Binder substitutions against a DUF2577 domain-containing protein

The target is a DUF2577 domain-containing protein from Bacillota.

Target sequence: MLDIIKKASLGAVANTNPVSLAYGLVTVADPLEVELNQRIRLSGAALVLPETVMESSVEFNGTKHTVRRGLMPGDRVLLMRMQGGQSYIVLDRLVEP

Starting binder sequence: SELERRKRELRRRAAEIDREMLSILAEIERNGQTRESEARVFRLLAQKAEVLAQLEDVERALI

The predicted pose of the binder on its target:
Amino acid sequence: MLDIIKKASLGAVANTNPVSLAYGLVTVADPLEVELNQRIRLSGAALVLPETVMESSVEFNGTKHTVRRGLMPGDRVLLMRMQGGQSYIVLDRLVEP
Amino acid sequence: SELERRKRELRRRAAEIDREMLSILAEIERNGQTRESEARVFRLLAQKAEVLAQLEDVERALI
């Protein structure tokens, strides 16, 4: 996560091809589908899902305890369009009020 | 408890960051992305990453 953020920030400062930021809505969690700008549906290979937005759990005394939940329908996500234009990385899940 | 209060505080901070990011993203959609607006979003993401790391620590401590 931090490395991706640092690389994108350096691109913005250097005035290279600007990173295209977008806002999306998770419509299906598994398999993951994200609606971009209420018009475009992203799924499969079009989405890169880093570990930081995936479910994270620890096992204690044989019991699984969820530390961070995975993406769910209704979640809002920040997307970064990758160079090549065919895929997006999910940078973050935005907390709803 | 102290941990539950800390958890609520961290969630509040994350929500504040998200509201600011959503405002900037709406500006980007209307007026286009600039170096400044992009840098503002990534600075907020870095701040949020720190908040979320602390929240994970609290979640582990509550187990």

All structures and outcomes here are computed predictions, and none has been tested by experiment.

1. F42V shrinks a residue in the binder's second helix, where Phe42 packs against target Ile5, Ala8, Leu21 and Leu91. The mutant ranks worse than the starting design and cannot be placed on the target with confidence. Valine is probably too short to cover this hydrophobic patch.

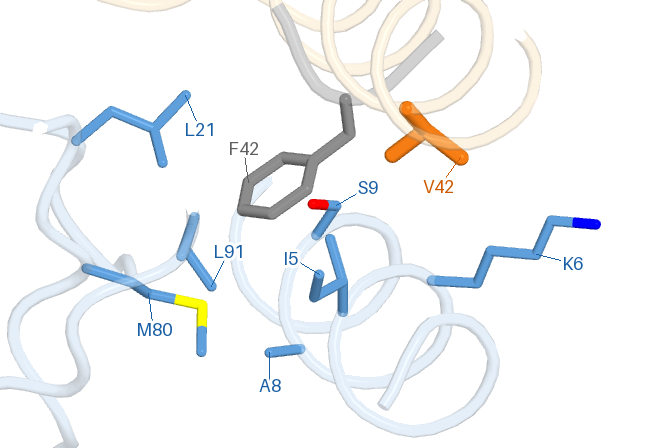
F42V, with the old side chain in gray, the new one in orange, and target residues including Ile5, Ala8, Leu21 and Leu91 in blue. These views use one predicted model apiece and draw its polar contacts as dashes; only those that persist from model to model count as bonds in the text.

2. K48W replaces a second-helix lysine that lies against target Asp92, forms a salt bridge with it and hydrogen-bonds to the backbone of target Arg93. The substitution is predicted to weaken binding, and no reliable pose emerges. A likely reason is that a bulky, neutral ring cannot stand in for lysine's charged tip.

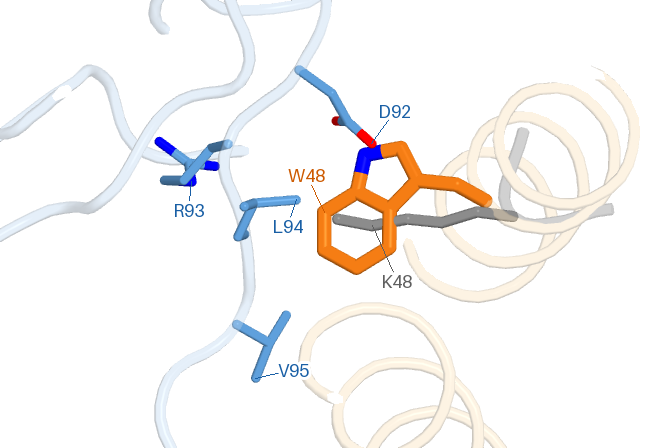
K48W laid onto the earlier design's pose, beside target Asp92, Arg93, Leu94 and Val95.

3. E56N alters a second-helix glutamate that touches target Val67 and forms a salt bridge with target Arg68. This mutant ranks worse than the starting design. Its placement is uncertain, but asparagine is shorter and uncharged, so losing the salt bridge is a plausible cause.

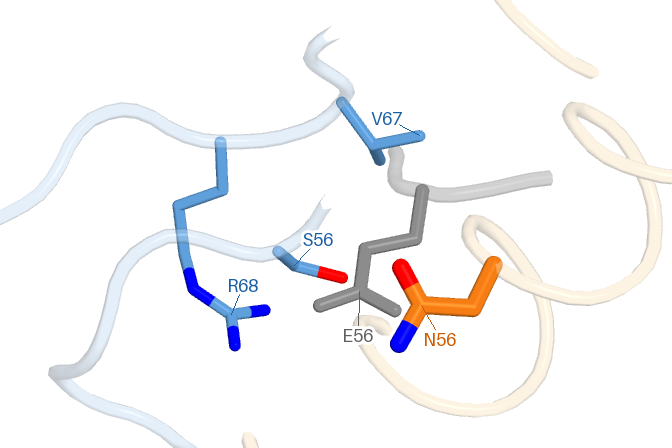
E56N near target Ser56, Val67 and Arg68.

4. M21L exchanges one hydrophobic residue for another in the first helix, where Met21 rests on target Leu94. The ranking is essentially unchanged, and the starting design is kept. The leucine also reaches Leu94, which suggests that either side chain can supply this contact.

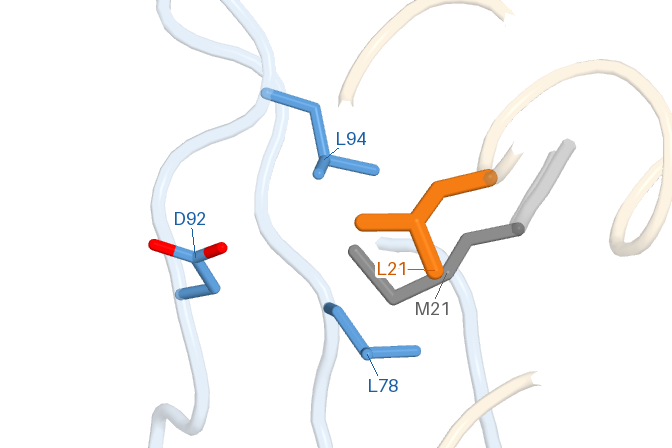
M21L with target Leu78, Asp92 and Leu94.

5. Q33Y falls in the loop between the binder's helices. Gln33 hydrogen-bonds to the target backbone at Val19 and Leu21 and also packs against the latter. Predicted binding weakens, and the model finds no dependable arrangement for the pair. Tyrosine probably cannot reproduce the backbone hydrogen bonds of the glutamine amide.

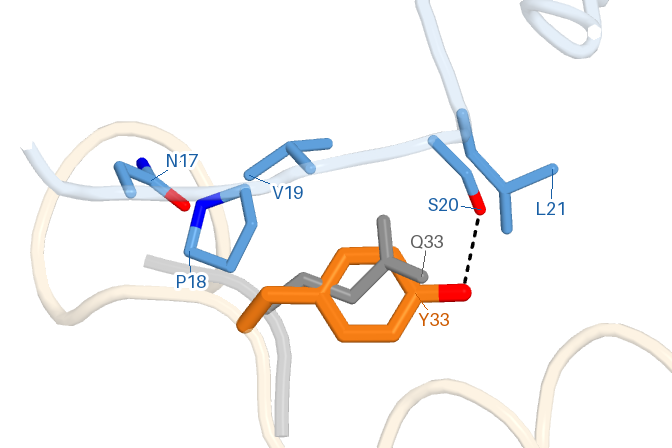
Q33Y alongside the target segment from Asn17 to Leu21.

6. D18S changes a first-helix aspartate that touches target Leu94 and Val95, hydrogen-bonds to the Val95 backbone and sits close to target Asp92. The mutant ranks far better and becomes the best design so far. Ser18 keeps only the Leu94 contact, while binder Glu38, Val41 and Leu45 gain packing against target Leu21, Leu78 and Leu91, respectively. Removing the repulsion between the two aspartates likely outweighs the lost hydrogen bond and lets the binder settle against the target's strands.

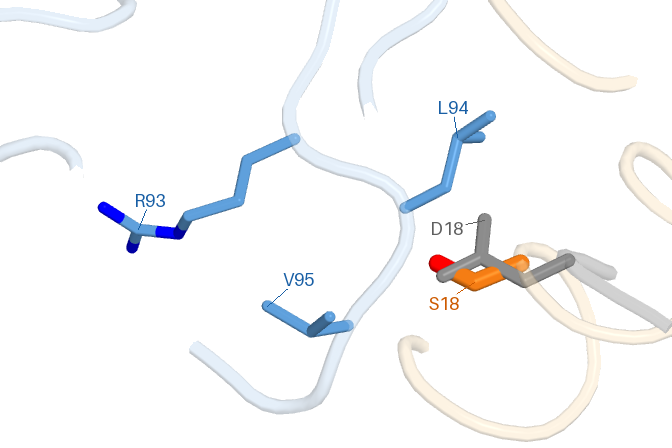
D18S next to target Arg93, Leu94 and Val95.

7. L45M, made with Ser18 in place, replaces a second-helix leucine that contacts target Leu78, Leu91 and Asp92. It ranks far worse than the best design so far. Met45 retains only the Leu91 contact, suggesting that a branched leucine fills this site better than a flexible, unbranched chain of similar hydrophobicity.

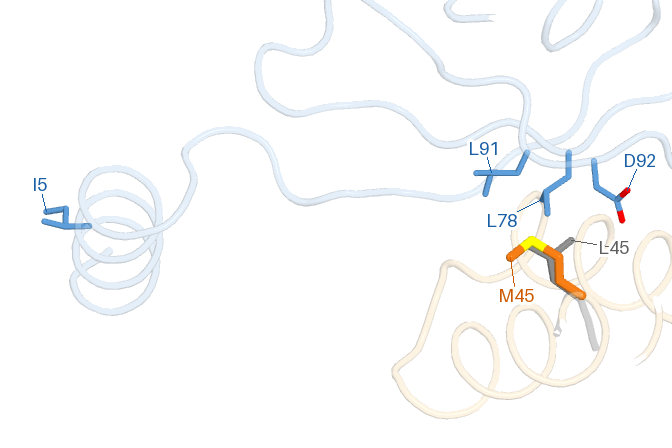
L45M among target Ile5, Leu78, Leu91 and Asp92.

8. R11Y swaps a first-helix arginine that hydrogen-bonds to the backbone of target Pro97. Predicted binding stays about the same, and the substitution is not carried forward. Tyr11 packs against Pro97 instead, and binder Glu29 loses its hydrogen bond to target Tyr23. The new packing may roughly offset the lost polar contacts.

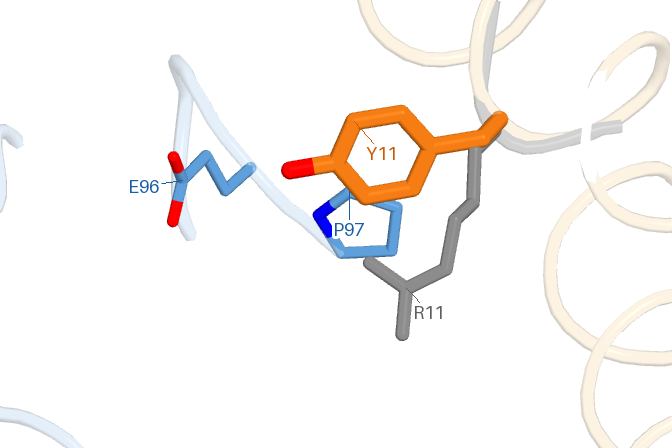
R11Y beside target Glu96 and Pro97.

9. E56F puts an aromatic ring in place of the glutamate that touches target Val67 and pairs with target Arg68. The mutant ranks worse. Phe56 still meets Val67, but the salt bridge is gone and binder Gln33 no longer packs against target Leu21. Together with E56N, this suggests that the negative charge matters here.

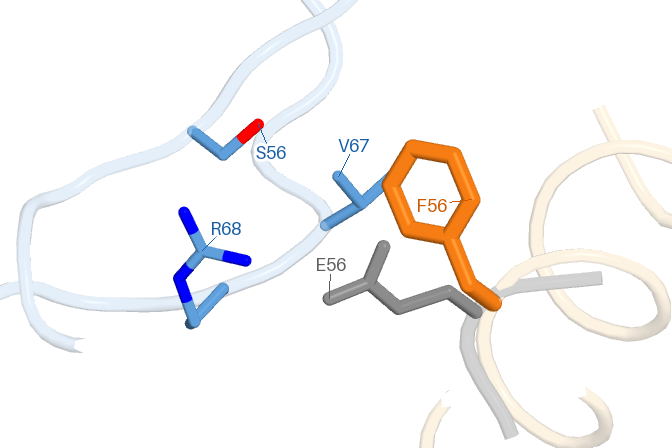
E56F with target Ser56, Val67 and Arg68.

10. F42Y adds a hydroxyl to Phe42, which in the best design so far contacts target Leu21, Met80 and Leu91. Binding is predicted to weaken. The binder adopts a different pose, with Tyr42 against target Met80, Met82 and Ile89. Since valine also ranks worse, the original site seems to prefer a side chain that is both large and fully nonpolar.

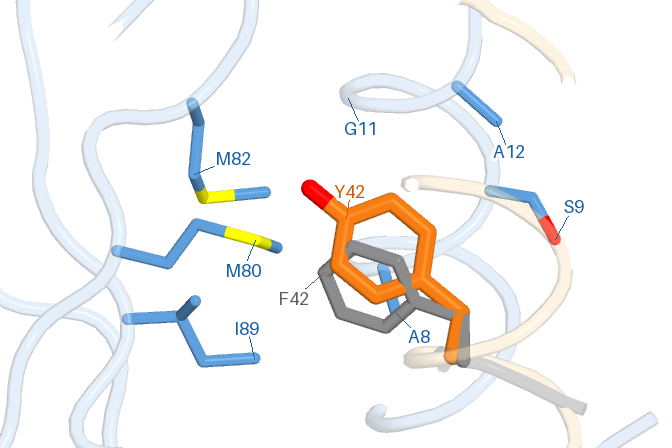
F42Y, with the earlier binder laid onto the mutant's pose, near target residues including Met80, Met82 and Ile89.

11. E29W replaces a glutamate near the end of the first helix that hydrogen-bonds to target Tyr23. The result ranks far worse than the best design so far. Trp29 loses that bond and lies against target Asn37, a polar residue that probably offers a large ring little in return.

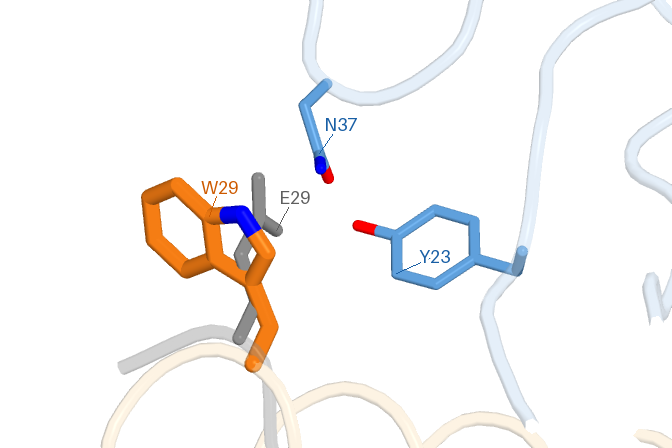
E29W near target Tyr23 and Asn37.

12. L45R introduces a positive charge where Leu45 packs against target Leu78, Leu91 and Asp92. This substitution is predicted to weaken binding. Arg45 touches Leu91 and hydrogen-bonds to its backbone but gives up the other partners. Binder Gln33 gains contacts with target Val19 and Ser20, whereas binder Glu29 loses its bond to target Tyr23 and binder Glu59 leaves target Val67. As with methionine, the loss of leucine's broader packing is a likely cost, and the added contacts apparently do not repay it.

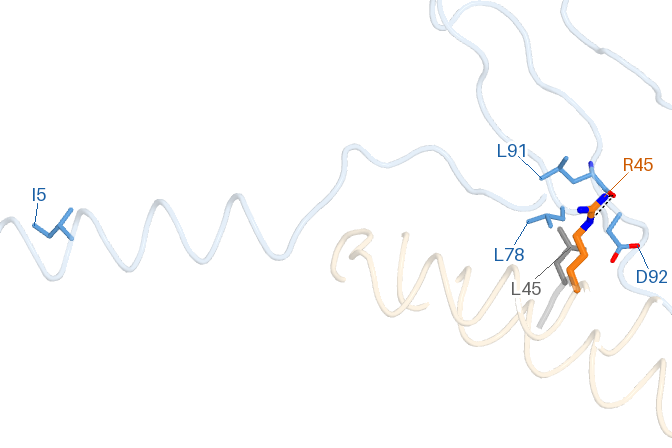
L45R with target Ile5, Leu78, Leu91 and Asp92.

13. E59I changes a glutamate late in the second helix that rests on target Val67. The mutant ranks better, so the best design so far now carries D18S and E59I. Ile59 keeps the Val67 contact, and binder Arg60 joins it there. A nonpolar side chain is probably a better partner for valine than a charged one that prefers to stay hydrated.

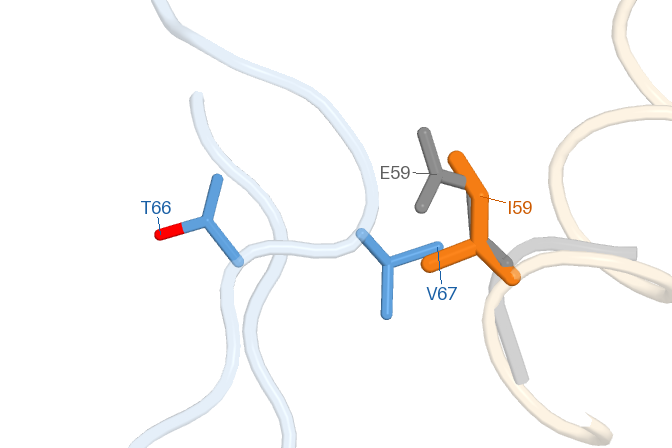
E59I beside target Thr66 and Val67.

14. A26M lengthens a first-helix alanine that only grazes target Tyr23. It is predicted to strengthen binding and joins the best design so far. Met26 packs against the tyrosine, as binder Glu29 now does too, although binder Leu22 loses contact with target Leu94. The longer side chain likely covers aromatic surface that alanine leaves exposed.

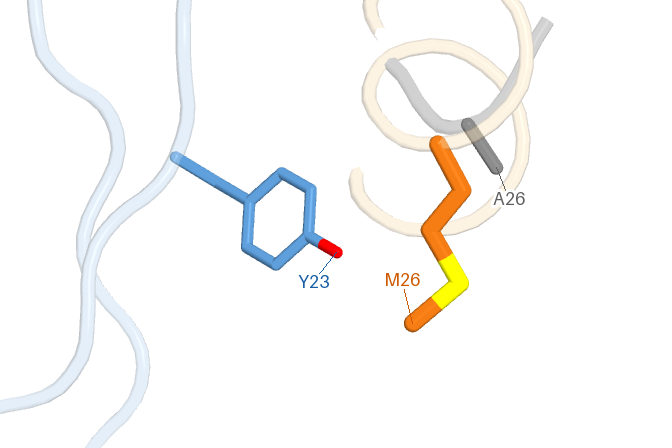
A26M next to target Tyr23.

15. K48M puts a neutral chain of similar shape in place of the lysine that pairs with target Asp92 and hydrogen-bonds to the backbone of target Arg93. The mutant ranks far worse, and its position on the target is uncertain. With both a slim and a bulky neutral replacement ranking worse, lysine's charged amino group appears to be the important feature.

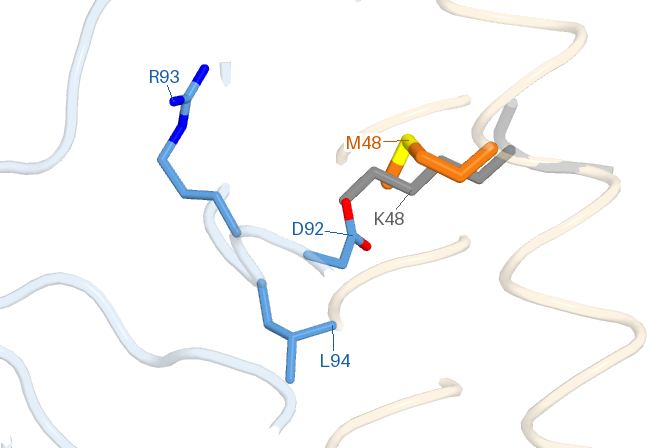
K48M laid onto the earlier design's pose, near target Asp92, Arg93 and Leu94.

16. M26Y places an aromatic ring where Met26 packs against target Tyr23. The two designs rank about level, so methionine stays. Tyr26 contacts the same target residue, suggesting that enough bulk to reach the ring matters more than the exact side chain.

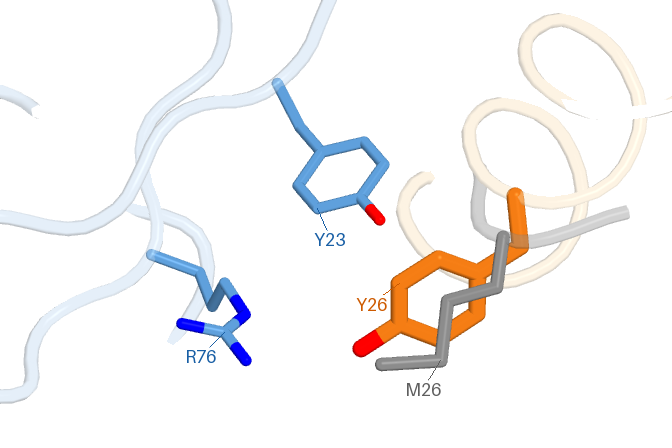
M26Y with target Tyr23 and Arg76.

The best design overall carries D18S, A26M and E59I. It ranks far better than the starting design, and its interface is predicted with confidence.

Final binder sequence: SELERRKRELRRRAAEISREMLSILMEIERNGQTRESEARVFRLLAQKAEVLAQLEDVIRALI

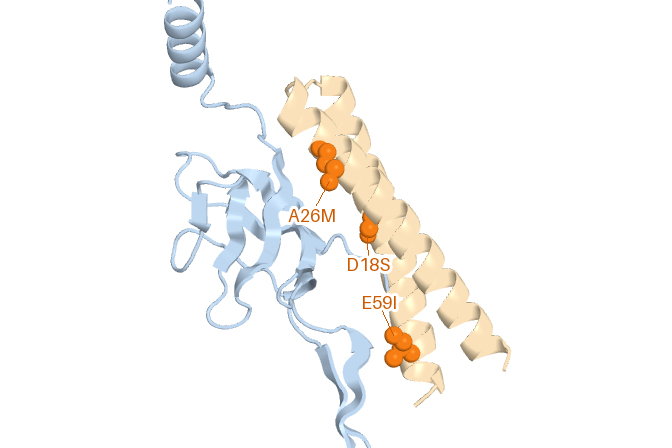
The whole final complex, with the target in pale blue, the binder in pale orange, and the side chains from D18S, A26M and E59I as orange spheres.

The predictions favor a binder that lays a hydrophobic face across the target's strands. Binder Leu25, Val41, Phe42 and Leu45 together cover target Leu21, Leu78 and Leu91. Among the side chains tried, phenylalanine is preferred at binder position 42 and leucine at 45, where even conservative replacements rank worse. Around this core, the models favor methionine or tyrosine at position 26 against target Tyr23 and isoleucine at 59 against target Val67, while position 21 accepts methionine or leucine against target Leu94.

The favored polar residues each have a specific partner. Binder Lys48 supplies a positive charge for target Asp92, binder Glu56 a negative charge for target Arg68, binder Glu29 a hydrogen bond to target Tyr23, and binder Gln33 an amide for the target backbone at Val19 and Leu21. The predictions argue against trading these for hydrophobic bulk or neutralizing either salt bridge. They also argue against an acidic residue at binder position 18, near target Asp92, where a small, neutral serine gives the largest predicted gain.